User: The target is UPF0768 protein YBL029C-A from Saccharomycetaceae.

Target sequence: MSFIPIVCGMKSFDSSYDTVPGHQNLYCPNCHNYSVGPIKRKEFFTIWFIPLVPVFWGKQLHCPICNWRQDFKNDEQLNKVIQEQQNLRQKQPN

Starting minibinder: SPDKIYERIRELIRYAISTGNPLAIIITRHRIYIIMMIIKDAEEDPESEEDVEREAESIISDTILTINMILANN

Predicted complex (target, then binder):
Amino acid sequence: MSFIPIVCGMKSFDSSYDTVPGHQNLYCPNCHNYSVGPIKRKEFFTIWFIPLVPVFWGKQLHCPICNWRQDFKNDEQLNKVIQEQQNLRQKQPN
Amino acid sequence: SPDKIYERIRELIRYAISTGNPLAIIITRHRIYIIMMIIKDAEEDPESEEDVEREAESIISDTILTINMILANN
């Protein structure tokens, strides 16, 4: 046993996009929990001796339970996505 | 304030140079570039200062671990 293991993977930095109460604990259309909130996310691909390579750098609504995500660019787009998620919940109530 | 991050970066550079290992230095330069991108992205959002400090420190710590793994295999 004389070879070095190759380690590769993804590293992500997530932070809150805002603290607006109406933007937190939103309905997730995938897992049906009330866990969705807006985050800023920076994702990097890594290989052991190779530098971090950014593969995503943006904003998204994210469910930490099932990893459902929907990207947005600004507050206007965020509000549209939130409205659509609330409309989906009303049309498909559980 | 980014002053804490810049001091940590200087410490990382000193460590990388002290190894005498060219790969450690190359990797350190790239990781510093990523930290600078994070700082620049946050300039328009002063509420993000704590997040930037956390993210930069994570990258610095990972870089030290990477350098240590390089040295352990040489």

All structures and effects on binding discussed here come from computational prediction, not from experiment.

What does P46G do in the binder?

Model: P46G is predicted to be advantageous and gives the new running best. Neither proline nor glycine holds a steady target contact at this loop position, but nearby residues gain some. Binder E47 now hydrogen-bonds to target S15 and forms a salt bridge with target K42, while binder D41 pairs with target K40. The more flexible glycine may let these acidic side chains reach the lysines.

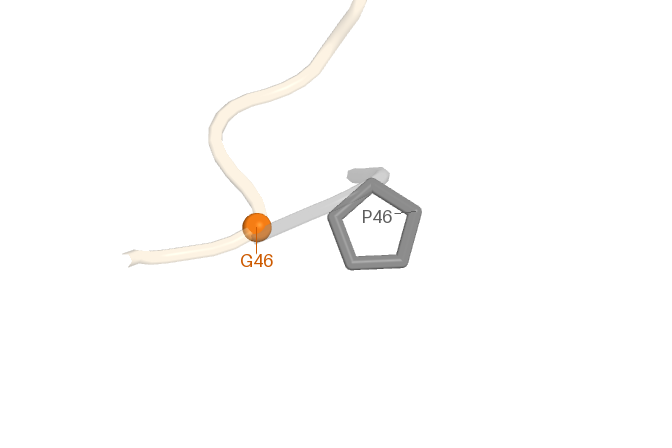
P46G, with the old binder laid onto the new pose and no target residue near enough to draw; close-ups show old side chains in gray, new ones in orange and target residues in blue. Here and below, any dashes link polar atoms that lie close in one sampled model; some don't hold up in repeat predictions, and the text doesn't count them.

User: What about I59W, in helix 3?

Model: The calculation strongly disfavors it. In the running best, I59 packs against target F13 and L52, whereas the tryptophan variant has no reliable binding pose. Both side chains are hydrophobic, so size is the likely problem: an indole ring may not fit where isoleucine does.

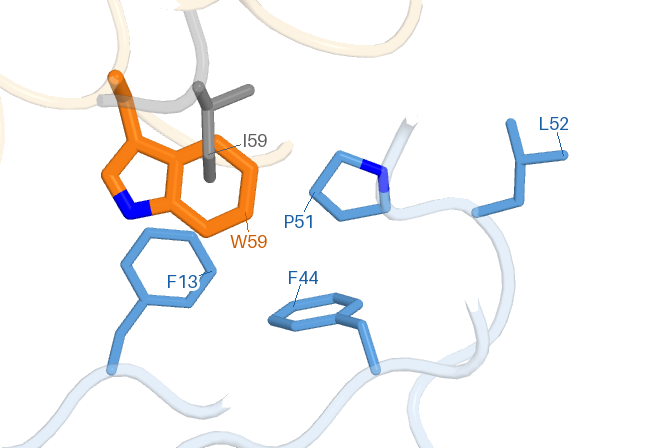
I59W with target F13, F44, P51 and L52.

User: How does I38Y fare in helix 2?

Model: It is predicted to be severely damaging. I38 lies against target K42 and W57, and with tyrosine the model cannot place the binder with confidence. A compact aliphatic group suits the hydrocarbon part of a lysine and the face of a tryptophan, while a long, rigid ring plausibly crowds them.

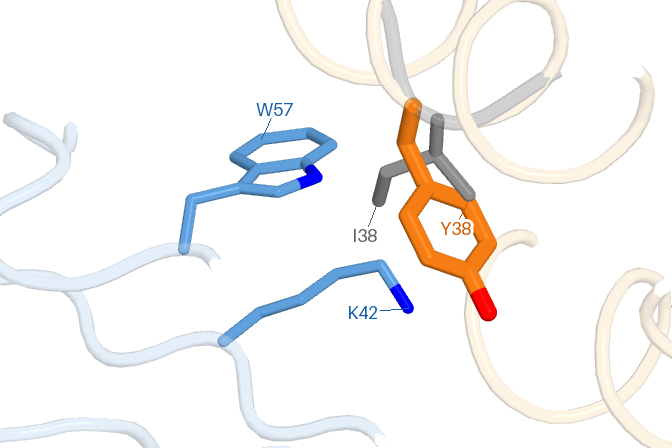
I38Y, laid onto the earlier design's pose, with target K42 and W57.

User: What if R31K, E55Y, I59S and I70L are made together?

Model: This variant is predicted to destabilize the complex greatly. Beforehand, R31 rests on target L52, E55 packs on target F13 and pairs with K42, I59 touches F13 and L52, and I70 meets target F49. Afterward there is no dependable pose to inspect. Replacing I59 with a small polar serine could remove useful packing, but the loss cannot be assigned to any one mutation.

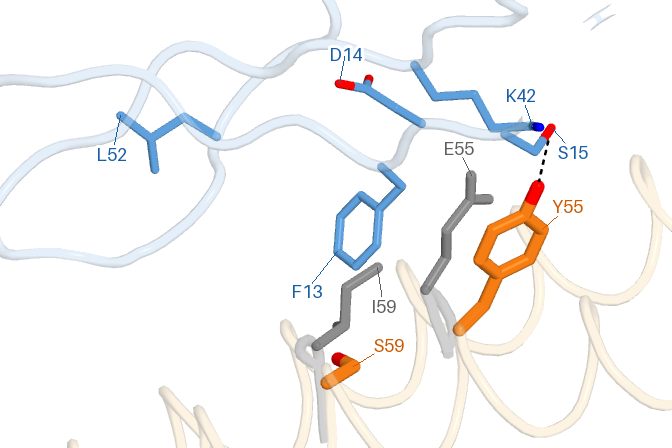
E55Y and I59S with target F13, D14, S15, K42 and L52.

User: What happens with E47M, in the loop?

Model: E47M is heavily disfavored by the calculation, and the docking becomes uncertain. The glutamate hydrogen-bonds to target S15 and forms a salt bridge with K42. Methionine has no charge and is a poor hydrogen-bonding partner, so it probably suits this polar patch badly.

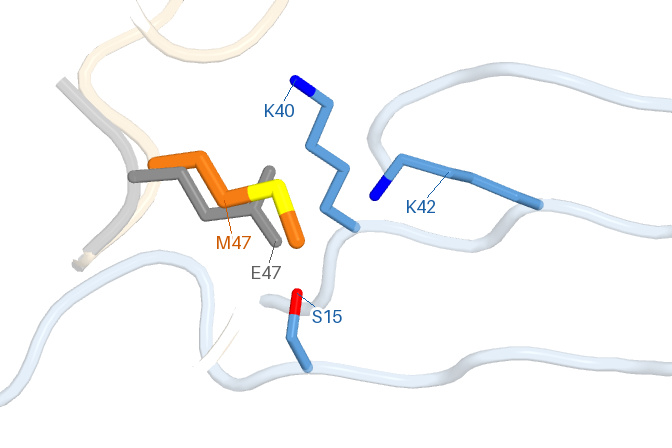
E47M, laid onto the earlier design's pose, with target S15, K40 and K42.

User: And E47S at the same position?

Model: Serine is predicted to be tolerated, leaving the running best as it is. It gives up the glutamate's links to target S15 and K42 but hydrogen-bonds to target K40. Elsewhere, binder I27 loses contact with target F49. Taken with the methionine result, this suggests that position 47 needs a polar group but can do without a negative charge.

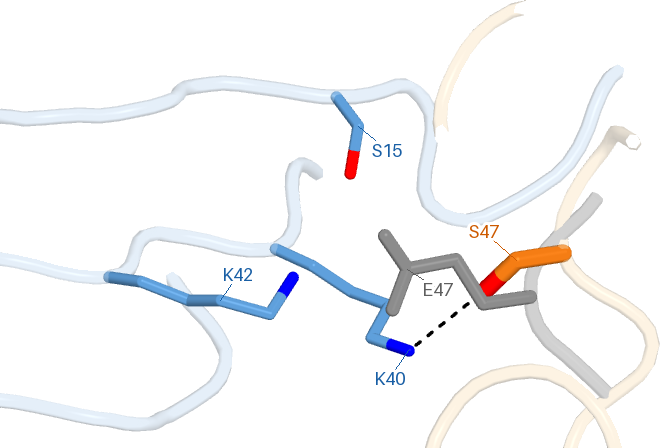
E47S with target S15, K40 and K42.

User: What does I70Y do near the end of helix 3?

Model: The calculation finds little difference, so the mutation is not kept. Isoleucine packs on target F49, and tyrosine retains that contact while also reaching target I4. Binder I59, meanwhile, comes away from target L52. There seems to be room for a ring here, without a net benefit.

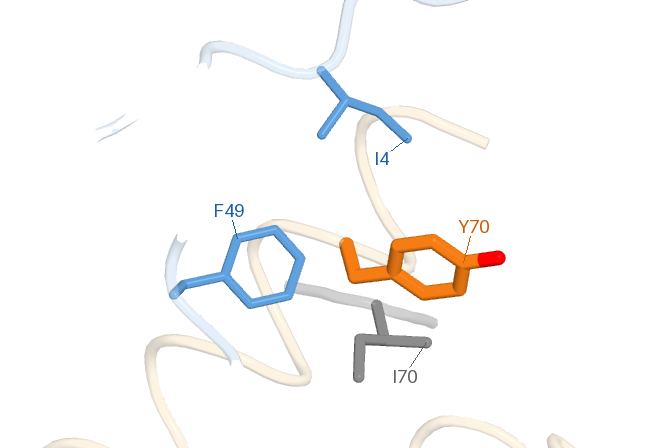
I70Y with target I4 and F49.

User: How about T66Y, one turn earlier?

Model: T66Y is predicted to be neutral and is not carried forward. Threonine only grazes target W48, and tyrosine makes no persistent contact at all. Binder I59 again loses its packing on target L52. The larger side chain apparently finds nothing to hold.

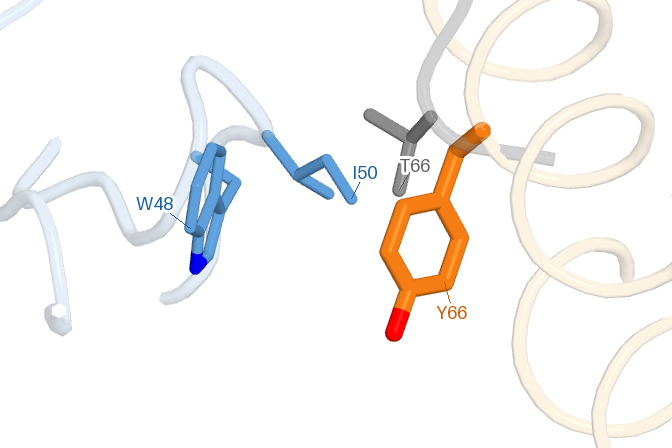
T66Y with target W48 and I50.

User: What is the effect of R31S, in helix 2?

Model: It is predicted to stabilize the complex substantially, and this variant becomes the running best. Arginine packs on target L52, whereas serine just brushes target I50, but the surrounding contacts rearrange. Binder L23 now packs on target W48, and binder I27 shifts from target F49 to I50. Binder H30 trades packing on target P51 for a hydrogen bond to its backbone, and binder I59 leaves L52. Removing a long, charged side chain may let helix 2 settle better against this hydrophobic stretch.

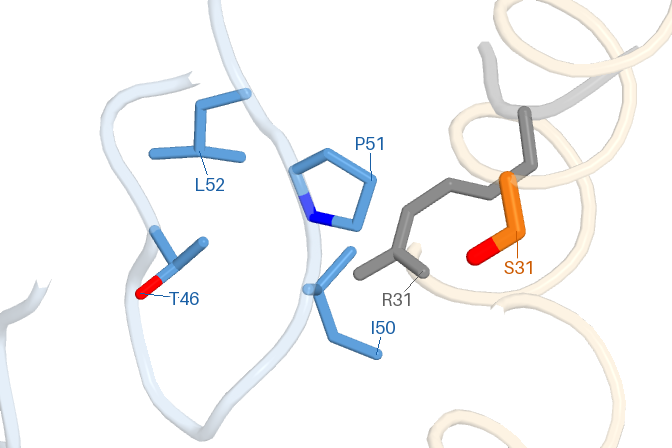
R31S with target T46, I50, P51 and L52.

User: What does I70L do by itself on that design?

Model: It is predicted to be tolerated, with no clear gain, and the running best stands. I70 now makes only a glancing contact with target I4, and leucine lightly touches I4 and W48. Exchanging similar hydrophobic side chains at such a loose contact would be expected to matter little.

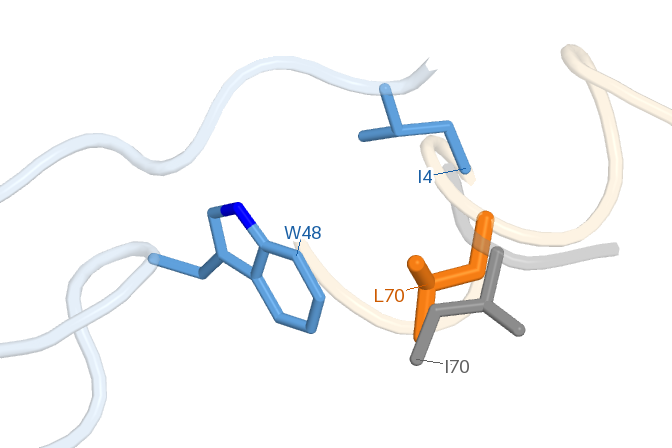
I70L with target I4 and W48.

User: What about combining H30R, M37E, E55I and I70E?

Model: The calculation disfavors this set by a wide margin. H30 hydrogen-bonds to the backbone of target P51 and L52 and packs on L52. Arginine keeps the L52 contacts and adds packing on target I50, but drops the P51 bond. Position 37 goes from packing on target W57 to scarcely reaching it. I55 stays on target F13 without the salt bridge to K42, and E70 loses the faint contact with target I4.

Elsewhere, binder D41 pairs with target K42, D51 bonds to the target S16 backbone and L65 meets target F49, while binder E47 and S58 stop packing on target S15 and F13, respectively. Placing carboxylates near hydrophobic surfaces may be costly, but no single cause is isolated.

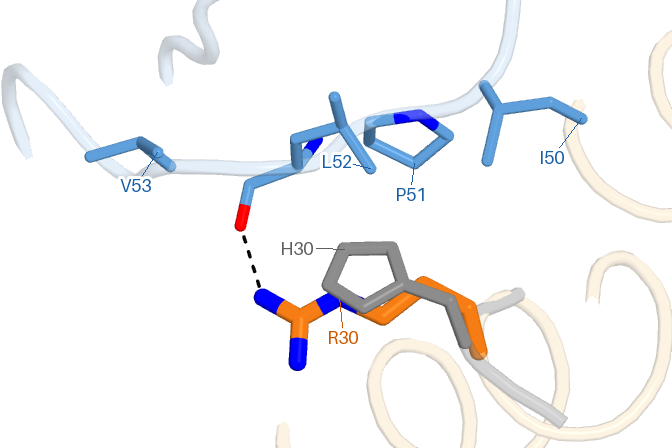
H30R with target I50, P51, L52 and V53.

User: How does E55Y do alone?

Model: It is predicted to leave binding about unchanged and is not adopted. Tyrosine loses the salt bridge to target K42 but stays on F13, packs on D14, and hydrogen-bonds to S15 and the D14 backbone. Binder D41 switches its salt bridge from target K40 to K42 and packs there too, while binder I38 leaves K42 and D45 loses its pairing with K40. Gains and losses appear to cancel, so a charge at position 55 seems replaceable.

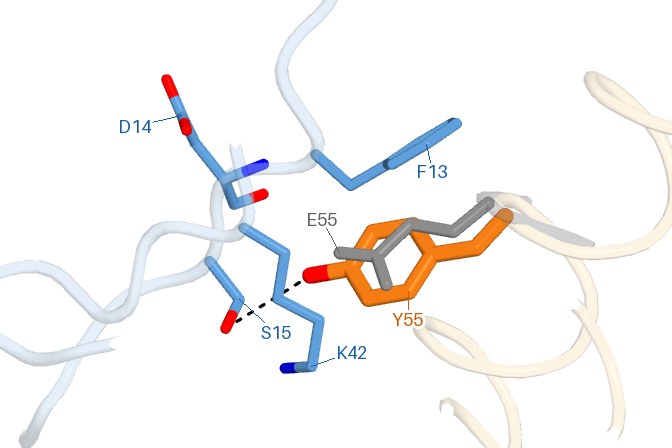
E55Y with target F13, D14, S15 and K42.

User: What comes of R29E, M37R, I70L and A72L together?

Model: This combination is favored by the calculation and takes over as the running best. Positions 29 and 72 have no lasting target contact before or after. R37 packs on target W57 as methionine does, and arginine can interact well with an aromatic ring. L70 packs on target W48, replacing isoleucine's light touch on target I4. I70L alone is predicted to be neutral, so the gain probably involves the other mutations, though the contacts do not show which.

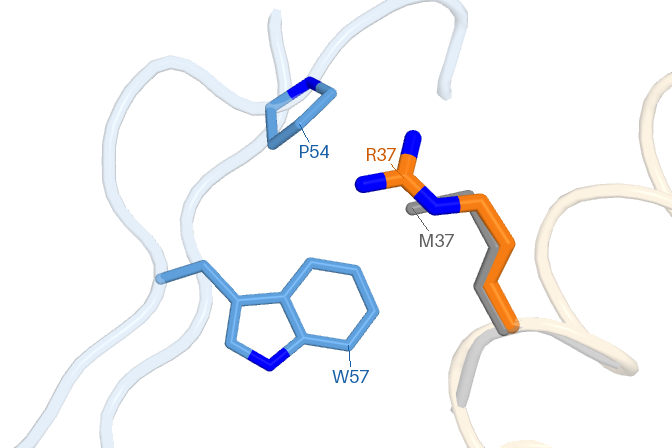
M37R with target P54 and W57.

User: And I34Q, R37Y, D51S and E55I as a group?

Model: They are predicted to be highly damaging, and no trustworthy pose emerges. In the running best, I34 packs on target F44 and P51, R37 on W57, and D51 on S15, while E55 touches F13 and pairs with K42. A polar glutamine may sit poorly in the hydrophobic site of I34. E55I also appears in an earlier disfavored variant, but it is never tested alone, so the cause remains open.

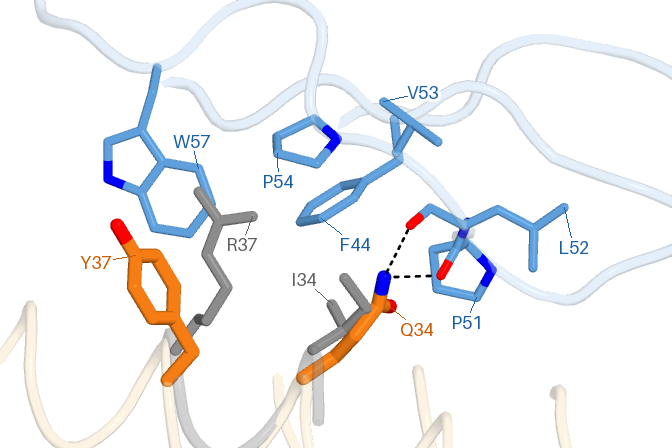
I34Q and R37Y with target F44, P51, L52, V53, P54 and W57.

User: What does L23I do, early in helix 2?

Model: The model treats it as neutral, and leucine stays. L23 makes only marginal contact with target W48 in this design, and isoleucine makes no steady contact. The position seems too peripheral for this small change to matter.

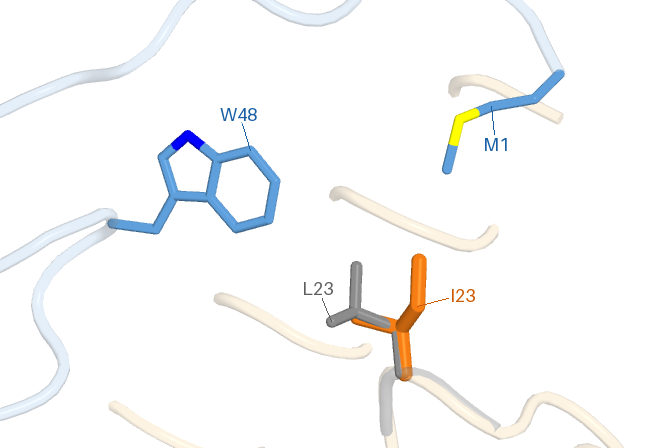
L23I with target M1 and W48.

User: What about D51H, in helix 3?

Model: D51H is predicted to destabilize the complex and is not kept. Histidine packs on target S15 just as aspartate does, but binder R54 loses its hydrogen bond to the backbone of target D14. Aspartate, one helical turn from R54, may help hold that arginine in position.

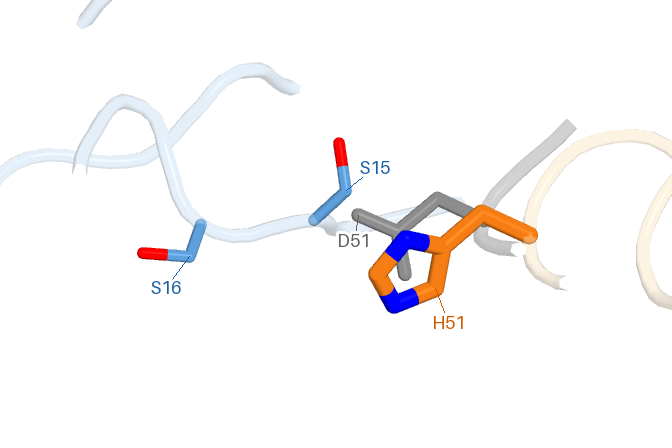
D51H with target S15 and S16.

User: Which design is best overall?

Model: It is the one carrying R29E, R31S, M37R, P46G, I70L and A72L. The calculation favors it strongly over the starting design and models its interface with confidence.

Final sequence: SPDKIYERIRELIRYAISTGNPLAIIITEHSIYIIMRIIKDAEEDGESEEDVEREAESIISDTILTINMLLLNN

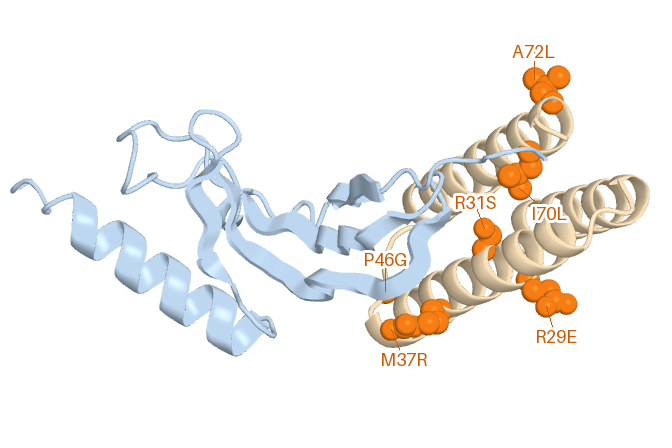
The whole final complex, with the target in pale blue, the binder in pale orange and side chains that differ from the start as orange spheres.

User: What does this target want from a binder?

Model: The predictions favor compact hydrophobic side chains at the center of the interface. Binder I34 packs on target F44 and P51, I38 on target K42 and W57, and I59 on target F13 and P51. Along the target's W48 to L52 stretch, they favor serine over arginine at binder position 31, with I27, T63 and T66 against target I50 and H30 bonding to the backbone. Binder R37 and D41 cover target W57, while position 70 accepts several hydrophobic side chains.

Around the target's lysines, the favored design is polar and mostly acidic. Binder D45 pairs with target K40 and K59, E47 and E55 with K42, and D62 with K11. Glycine is preferred to proline at binder position 46, and serine at 47 or tyrosine at 55 can substitute by forming hydrogen bonds. Aspartate is preferred at 51, near the bond from binder R54 to target D14.

The predictions argue against large aromatic rings at binder positions 38 and 59, methionine at 47 and histidine at 51, and they show no gain from tyrosine at 66 or 70.